Client: Which surface of the target does this nanobody cover? The target is a DUF1850 domain-containing protein from Roseobacteraceae.

Target sequence: MLGSNAHTLGTWRLAFAAGLLLLPHAAASEAAGDNLCIYKGYTDTELARYAPGQSGAFSLSFLHSVSLTPVVDIYELRPAGIHQVAEVFEAHGAGLPSFAGDVGETGWRFENGKFVLEMDRQFDRIQLRIQREYLNTLHIADQTITLADLDAKSIGLQICGKRGD

Starting nanobody: QVQLQESGGGLEQPGGSLRLSCATSGVTGPLLFQGWYRQAPGKQRELVATFLIFEPPDYADFVEGRFTISRDNAKNTVYLQMNGLRPEDTAVYYCHAVPIPRGGRRMPHYWGQGTQVTVSS

Predicted complex (target, then binder):
Amino acid sequence: MLGSNAHTLGTWRLAFAAGLLLLPHAAASEAAGDNLCIYKGYTDTELARYAPGQSGAFSLSFLHSVSLTPVVDIYELRPAGIHQVAEVFEAHGAGLPSFAGDVGETGWRFENGKFVLEMDRQFDRIQLRIQREYLNTLHIADQTITLADLDAKSIGLQICGKRGD
Amino acid sequence: QVQLQESGGGLEQPGGSLRLSCATSGVTGPLLFQGWYRQAPGKQRELVATFLIFEPPDYADFVEGRFTISRDNAKNTVYLQMNGLRPEDTAVYYCHAVPIPRGGRRMPHYWGQGTQVTVSS
């Protein structure tokens, strides 16, 4: 998600005649569907919509249902979909991974008392069960969203904009 | 490509304050870890405070609420506000960053050159 926001701006300013009213150029994202949308359950009922900011990244954090320790899943919005790039666990408890090649990633890294698992998993849509006691939290741009407050027992996360499905 | 530039170290009296800054350049995305370590003479380098991506910061126990890490994402700068300084805080303080991993690559660690903090007894 590099500085491609402006790669064509300087060339065609002269053809500026039409569409003047549509120039809130929120950069390259305004017409492209670069937002992250949250939908109720498995439906297309939109509950919320967020711009990912310059980083193009977001995280989902929660308490692991067995160990009750924090888990942080890290994602990037890309043109082809949402890519999970890492998962971070607390480095204790019986649930520690014992085999580094399990999901085809490069292996585990131990950092600041945590295991970091590198990956590149592509999703069109992420489905997520929401339970308030597990503290499902979305961090995107400068916002922190407690997902239980969306009044849904499950949600789908998907890149949104023009949705011709 | 990633460069870390620290500033703000110096000499202080017990109970005094310092604010360390670390400007980061060469990063194209968010950092997985971003924070501060320190190393006193004859000791191993140890974590002081760090951000895990967008999570609230973690602090080492010895900080005891005296230090506050913060950041300004618009300036790609992380700060360490150090209050209530003690002689045992004397160390070289290093800025530290780890980028978000990219499939199949090692996670490189980037370090600044360090800035000396000295608290006279």

Consultant: It covers a surface built mostly of strands, with some loop residues, where valines and an isoleucine lie among charged and polar side chains. All three CDRs and part of the framework make contact. Numbering runs sequentially along each chain, without an antibody scheme. Every structure and binding effect here is computed, not measured in a laboratory.

Client: With the starting design as the reference, what does F54N do? The binder's Phe54, in CDR2, lies against target Ala57, Phe58, Ser59 and His139.

Consultant: The modelled interaction gets weaker. The mutant has no reliable placement on the target, so its contacts are unknown. Asparagine offers less surface than a phenyl ring, which may matter in this design.

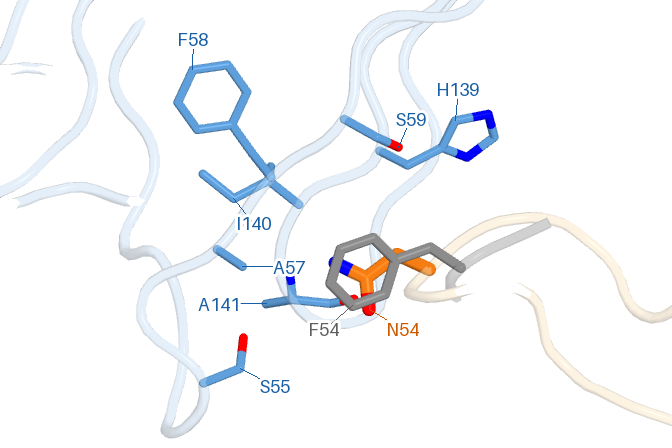
F54N near target Ala57, Phe58, Ser59 and His139, with the old side chain gray, the new one orange and target residues blue. The close-ups each come from a single predicted structure, whose polar contacts are dashed; the description keeps to bonds found in a majority of the models.

Client: And F33R? In CDR1, Phe33 rests on the target's Glu111, Asn112 and Val116.

Consultant: That makes the modelled interaction much weaker, and no dependable pose emerges. Arginine might seem a good partner for target Glu111, but the site probably needs a broad nonpolar face more than a charge.

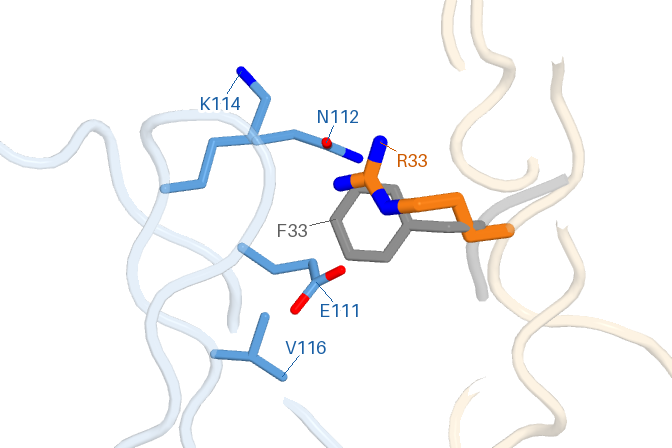
F33R, laid onto the earlier design's pose, near target Glu111, Asn112, Lys114 and Val116.

Client: What about P30H, where the CDR1 proline touches target Ser55 and Ala57?

Consultant: The modelled interaction is essentially unchanged. Histidine meets the same residues, which suggests that the proline ring is not essential. The starting design remains the reference.

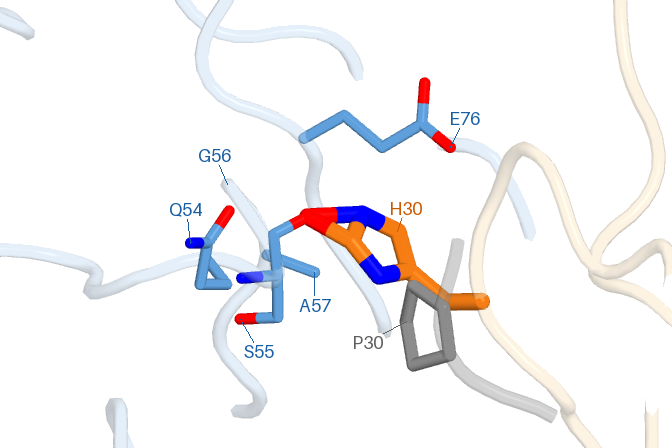
P30H near target Ser55 and Ala57.

Client: Suppose I53L and P101G come together. Ile53 in CDR2 contacts target Ile74, and Pro101 in CDR3 contacts target Ala86 and Glu118.

Consultant: The pair weakens the modelled interaction and leaves the pose uncertain. Leucine branches differently from isoleucine, and glycine can loosen a loop, but this mutant cannot separate those effects.

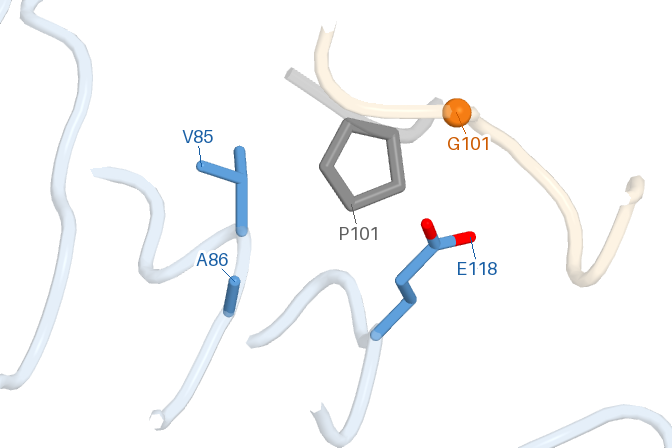
P101G near target Val85, Ala86 and Glu118.

Client: How does L52S fare? The binder's Leu52 sits against target Val88 and Lys114.

Consultant: The modelled interaction gets far weaker, with no trustworthy pose. A small, polar serine presumably cannot cover the valine and the hydrocarbon stem of the lysine as leucine does.

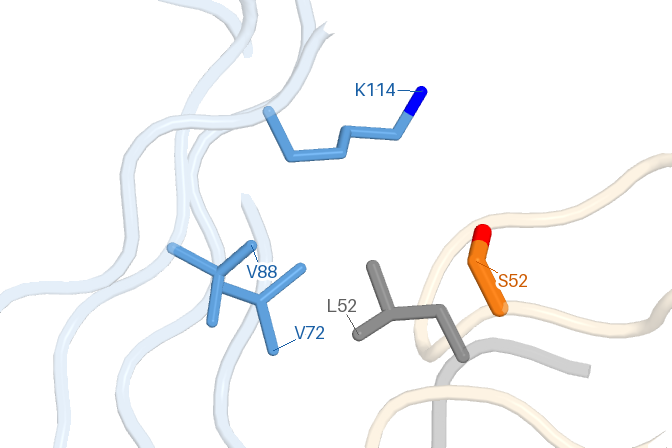
L52S near target Val72, Val88 and Lys114.

Client: What happens with L32V plus E55G? Leu32 touches target Val116, while Glu55 leans on target Val72 and hydrogen-bonds to His139.

Consultant: Here the modelled interaction weakens, and the binder's position is unresolved. Both mutations shorten a contacting side chain, so lost packing is plausible, though neither can be singled out.

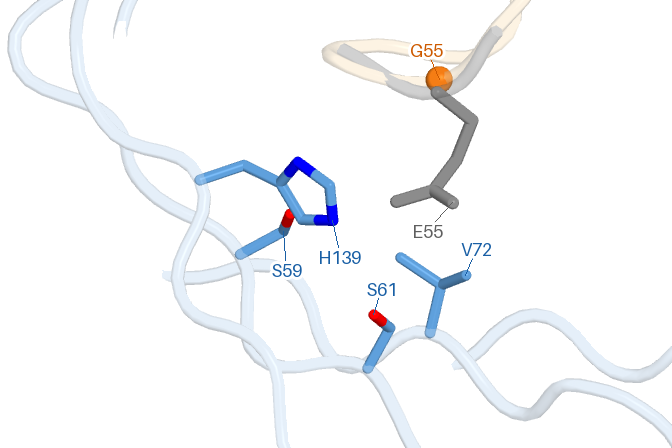
E55G near target Val72 and His139.

Client: And P101G paired with H109Q? Pro101 meets target Ala86 and Glu118, and the binder's His109 hydrogen-bonds to target Glu111.

Consultant: The modelled interaction holds about level. Gly101 only grazes target Val85, Gln109 only grazes target Arg109, and binder Pro30 gains contact with target Glu76. The proline's packing and the histidine's bond both seem dispensable. That casts suspicion on I53L in the earlier pair, without isolating it.

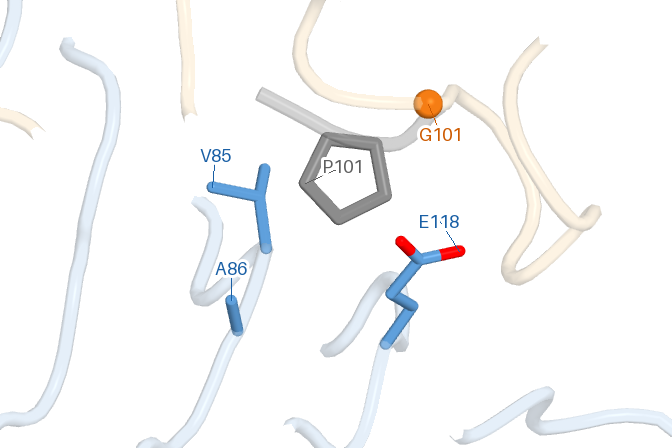
P101G near target Val85, Ala86 and Glu118.

Client: What of L52F with D58W? Leu52 contacts target Val88 and Lys114, and the binder's Asp58 forms a salt bridge with that lysine.

Consultant: A weaker modelled interaction results, without a settled pose. Tryptophan cannot form the salt bridge, and the added rings may crowd the area around target Lys114. Either mutation could be responsible.

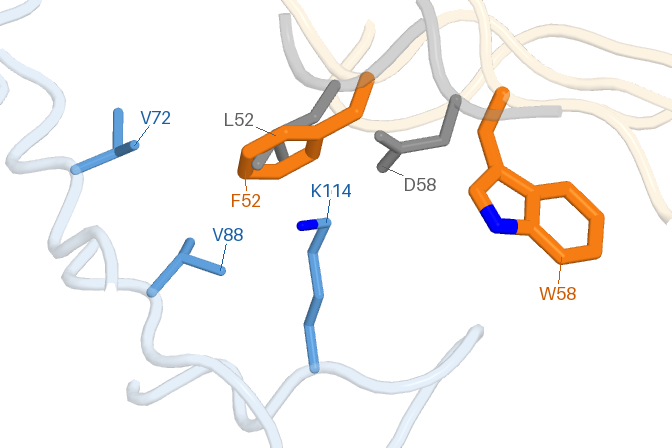
L52F and D58W near target Val72, Val88 and Lys114.

Client: How about T28F and R106W? Thr28 has no lasting target contact, and Arg106 just brushes target Arg109 and Glu118.

Consultant: There is no appreciable change in the modelled interaction. Neither new ring makes steady contact, so the extra hydrophobic surface apparently goes unused. The reference is still the starting design.

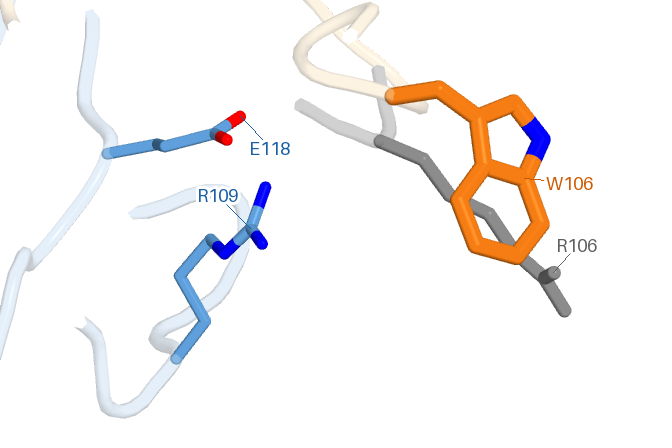
R106W near target Arg109 and Glu118.

Client: What do P30G and E55M do together? Pro30 touches target Ser55 and Ala57, and Glu55 touches target Val72 and hydrogen-bonds to His139.

Consultant: The modelled interaction gets stronger, and this mutant becomes the reference. Gly30 scarcely reaches target Ser55, Met55 nestles against target Val72 and His139, and binder Ile100 picks up target Glu76. Methionine keeps a long side chain without a charge, which may suit the valine, while glycine may let CDR1 relax. The credit belongs to the pair.

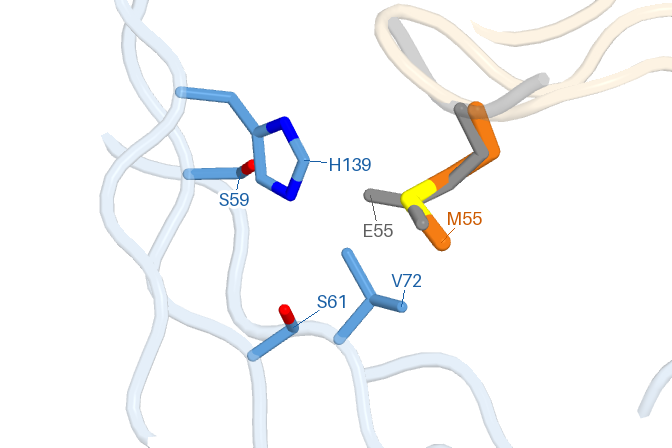
E55M near target Val72 and His139.

Client: On that reference, what does M107F do? Met107 in CDR3 lies across target Arg109, Val116 and Glu118.

Consultant: It weakens the modelled interaction and is not kept. Phenylalanine retains those partners and adds target Ala86, so the contacts do not explain the loss.

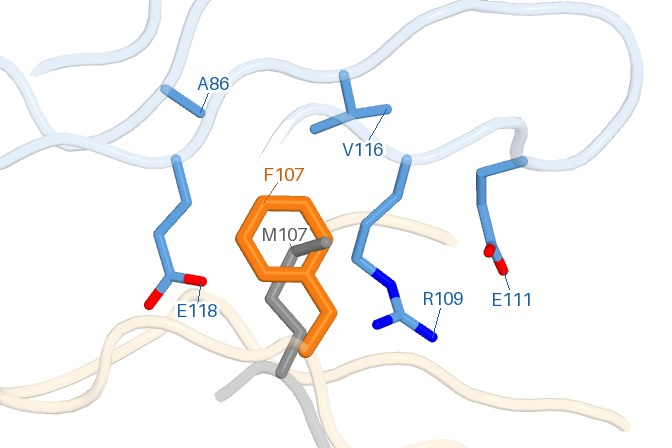
M107F near target Ala86, Arg109, Val116 and Glu118.

Client: And V98L? This CDR3 valine has no consistent contact with the target.

Consultant: With leucine the modelled interaction grows stronger. Leu98 reaches target Arg109 and Glu111, probably because its extra length lets it rest on their hydrocarbon stems. Binder Arg106 also settles against target Arg109. The gain comes even though binder Met107 stops packing there, Ile100 leaves target Glu76, and binder Arg102 loses a salt bridge to that glutamate. The reference now carries P30G, E55M and V98L.

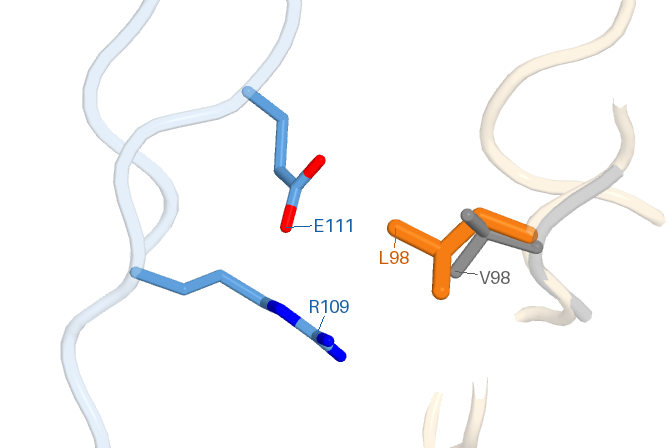
V98L near target Arg109 and Glu111.

Client: What if F54N and M107F are combined on this reference? Phe54 covers target Ala57, Phe58, Ser59 and His139, with a backbone hydrogen bond to His139. Met107 has a backbone hydrogen bond to target Arg109.

Consultant: The modelled interaction stays about the same, although each mutation alone weakened it in an earlier design. Asn54 touches target Phe58 and His139 and hydrogen-bonds to Ser59, while Phe107 keeps the backbone bond. Binder Ile53 gains target Ala57 and a backbone bond to Ser59, and binder Leu32 gains target Ala86. Meanwhile, binder Phe33 and Leu52 lose target Lys114, and Thr50 loses target Asn112. The new bonds may offset the losses, so the effect of these mutations seems to depend on context. The reference stands.

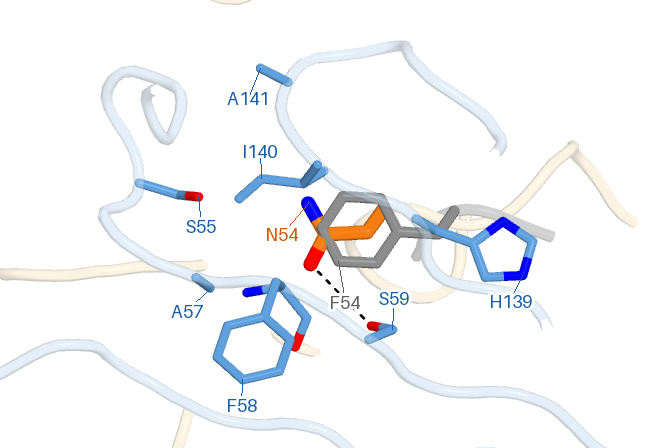
F54N near target Phe58, Ser59 and His139.

Client: How does G30S with L98V turn out? Gly30 hardly touches target Ser55, and Leu98 rests on target Arg109 and Glu111.

Consultant: The modelled interaction becomes much weaker. Val98 loses steady contact. Ser30 hydrogen-bonds to target Ser55 and binder Thr50 to target Asn112, while binder Arg102 regains target Glu76 and Met107 packs against target Arg109 again, but these evidently do not compensate. Losing leucine is a likely cause, given its earlier effect alone, though the serine may contribute.

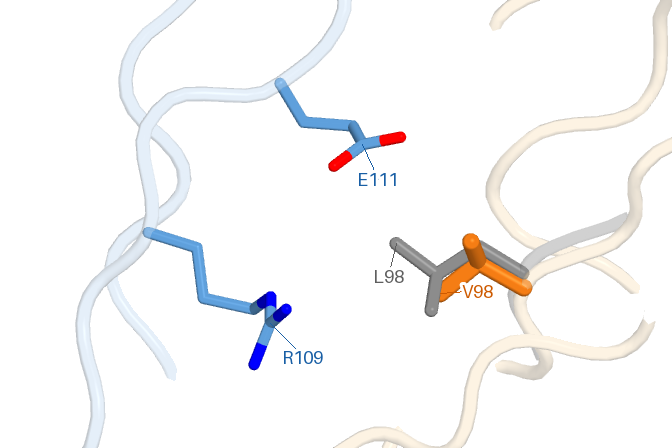
L98V near target Arg109 and Glu111.

Client: And L98W, replacing that same leucine against target Arg109 and Glu111?

Consultant: Tryptophan leaves the modelled interaction weaker. It keeps both partners and reaches target Val116, and binder Ile100 regains target Glu76. However, binder Phe33 loses target Glu111, and Met107 loses its backbone bond to target Arg109. The bulky ring probably displaces its neighbours, so leucine stays.

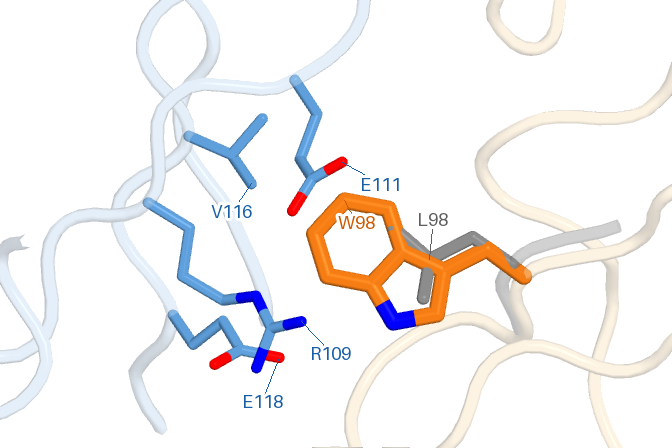
L98W near target Arg109, Glu111 and Val116.

Client: What about L32I? In the reference, Leu32 contacts target Ile74.

Consultant: It makes little difference to the modelled interaction. Ile32 keeps target Ile74 and adds Val116, while binder His109 packs against target Glu111 and Leu98 loses it. Similar size and hydrophobicity probably make this an even exchange, and the reference is unchanged.

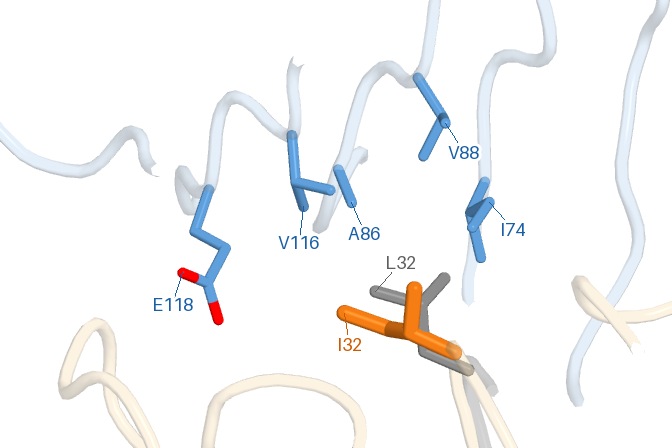
L32I near target Ile74 and Val116.

Client: What comes of F33I with F54Q? Phe33 spans target Glu111, Asn112, Lys114 and Val116. Phe54 covers target Ala57, Phe58, Ser59 and His139, and its backbone bonds to His139.

Consultant: The modelled interaction gets far weaker. Ile33 keeps only target Glu111, and Gln54 only packs against target His139. Binder Thr50 loses target Asn112 and Leu52 loses target Lys114, although Ile100 gains target Glu76. Removing both rings probably strips away too much packing, but their separate shares are unknown.

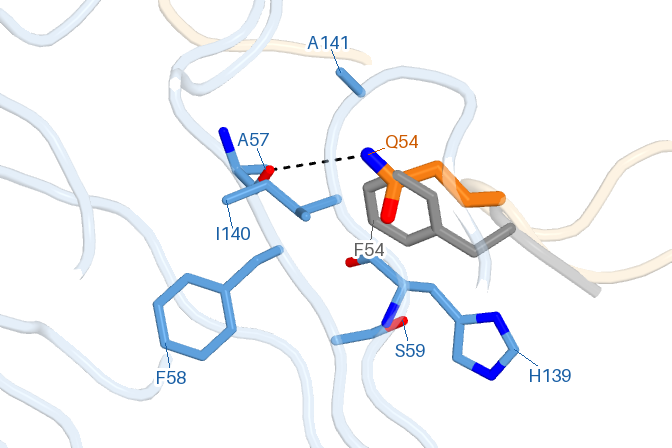
F54Q near target Ala57, Phe58, Ser59 and His139.

Client: Which design is best overall?

Consultant: The one carrying P30G, E55M and V98L. Its modelled interaction is much stronger than the starting design's, though the predicted interface is only moderately certain.

Final sequence: QVQLQESGGGLEQPGGSLRLSCATSGVTGGLLFQGWYRQAPGKQRELVATFLIFMPPDYADFVEGRFTISRDNAKNTVYLQMNGLRPEDTAVYYCHALPIPRGGRRMPHYWGQGTQVTVSS

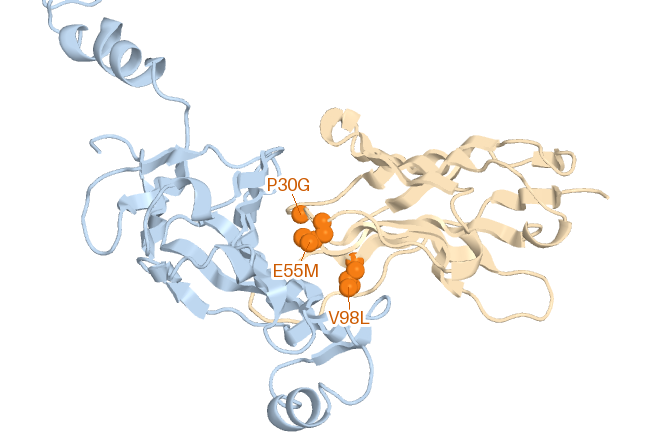
The whole final complex, with the target pale blue, the binder pale orange and side chains that differ from the start as orange spheres.

Client: So what does this target want from a binder?

Consultant: The predictions favor well-sized nonpolar side chains, even beside charged target residues. The clearest cases are binder Phe33 over target Glu111, Asn112, Lys114 and Val116, Leu52 against target Val72, Val88 and Lys114, and Leu98 on target Arg109 and Glu111. At binder position 98, valine appears too short and tryptophan too bulky.

They also favor Met55 beside target Val72, together with Gly30, and accept leucine or isoleucine at position 32. Phe54 is the safer choice near target Phe58 and His139, although asparagine is tolerated in one context. Binder Ile53 against target Ile74 and the Asp58 salt bridge to target Lys114 are worth keeping, on less direct evidence. Binder positions 28, 101, 106 and 109 look more permissive, judging from paired mutations.

The predictions argue against arginine at binder position 33, serine at 52, and replacing the rings at 33 and 54 together. They also discourage adding bulk just to touch more of the target, since Trp98, and Phe107 on its own, reach further yet weaken the modelled interaction.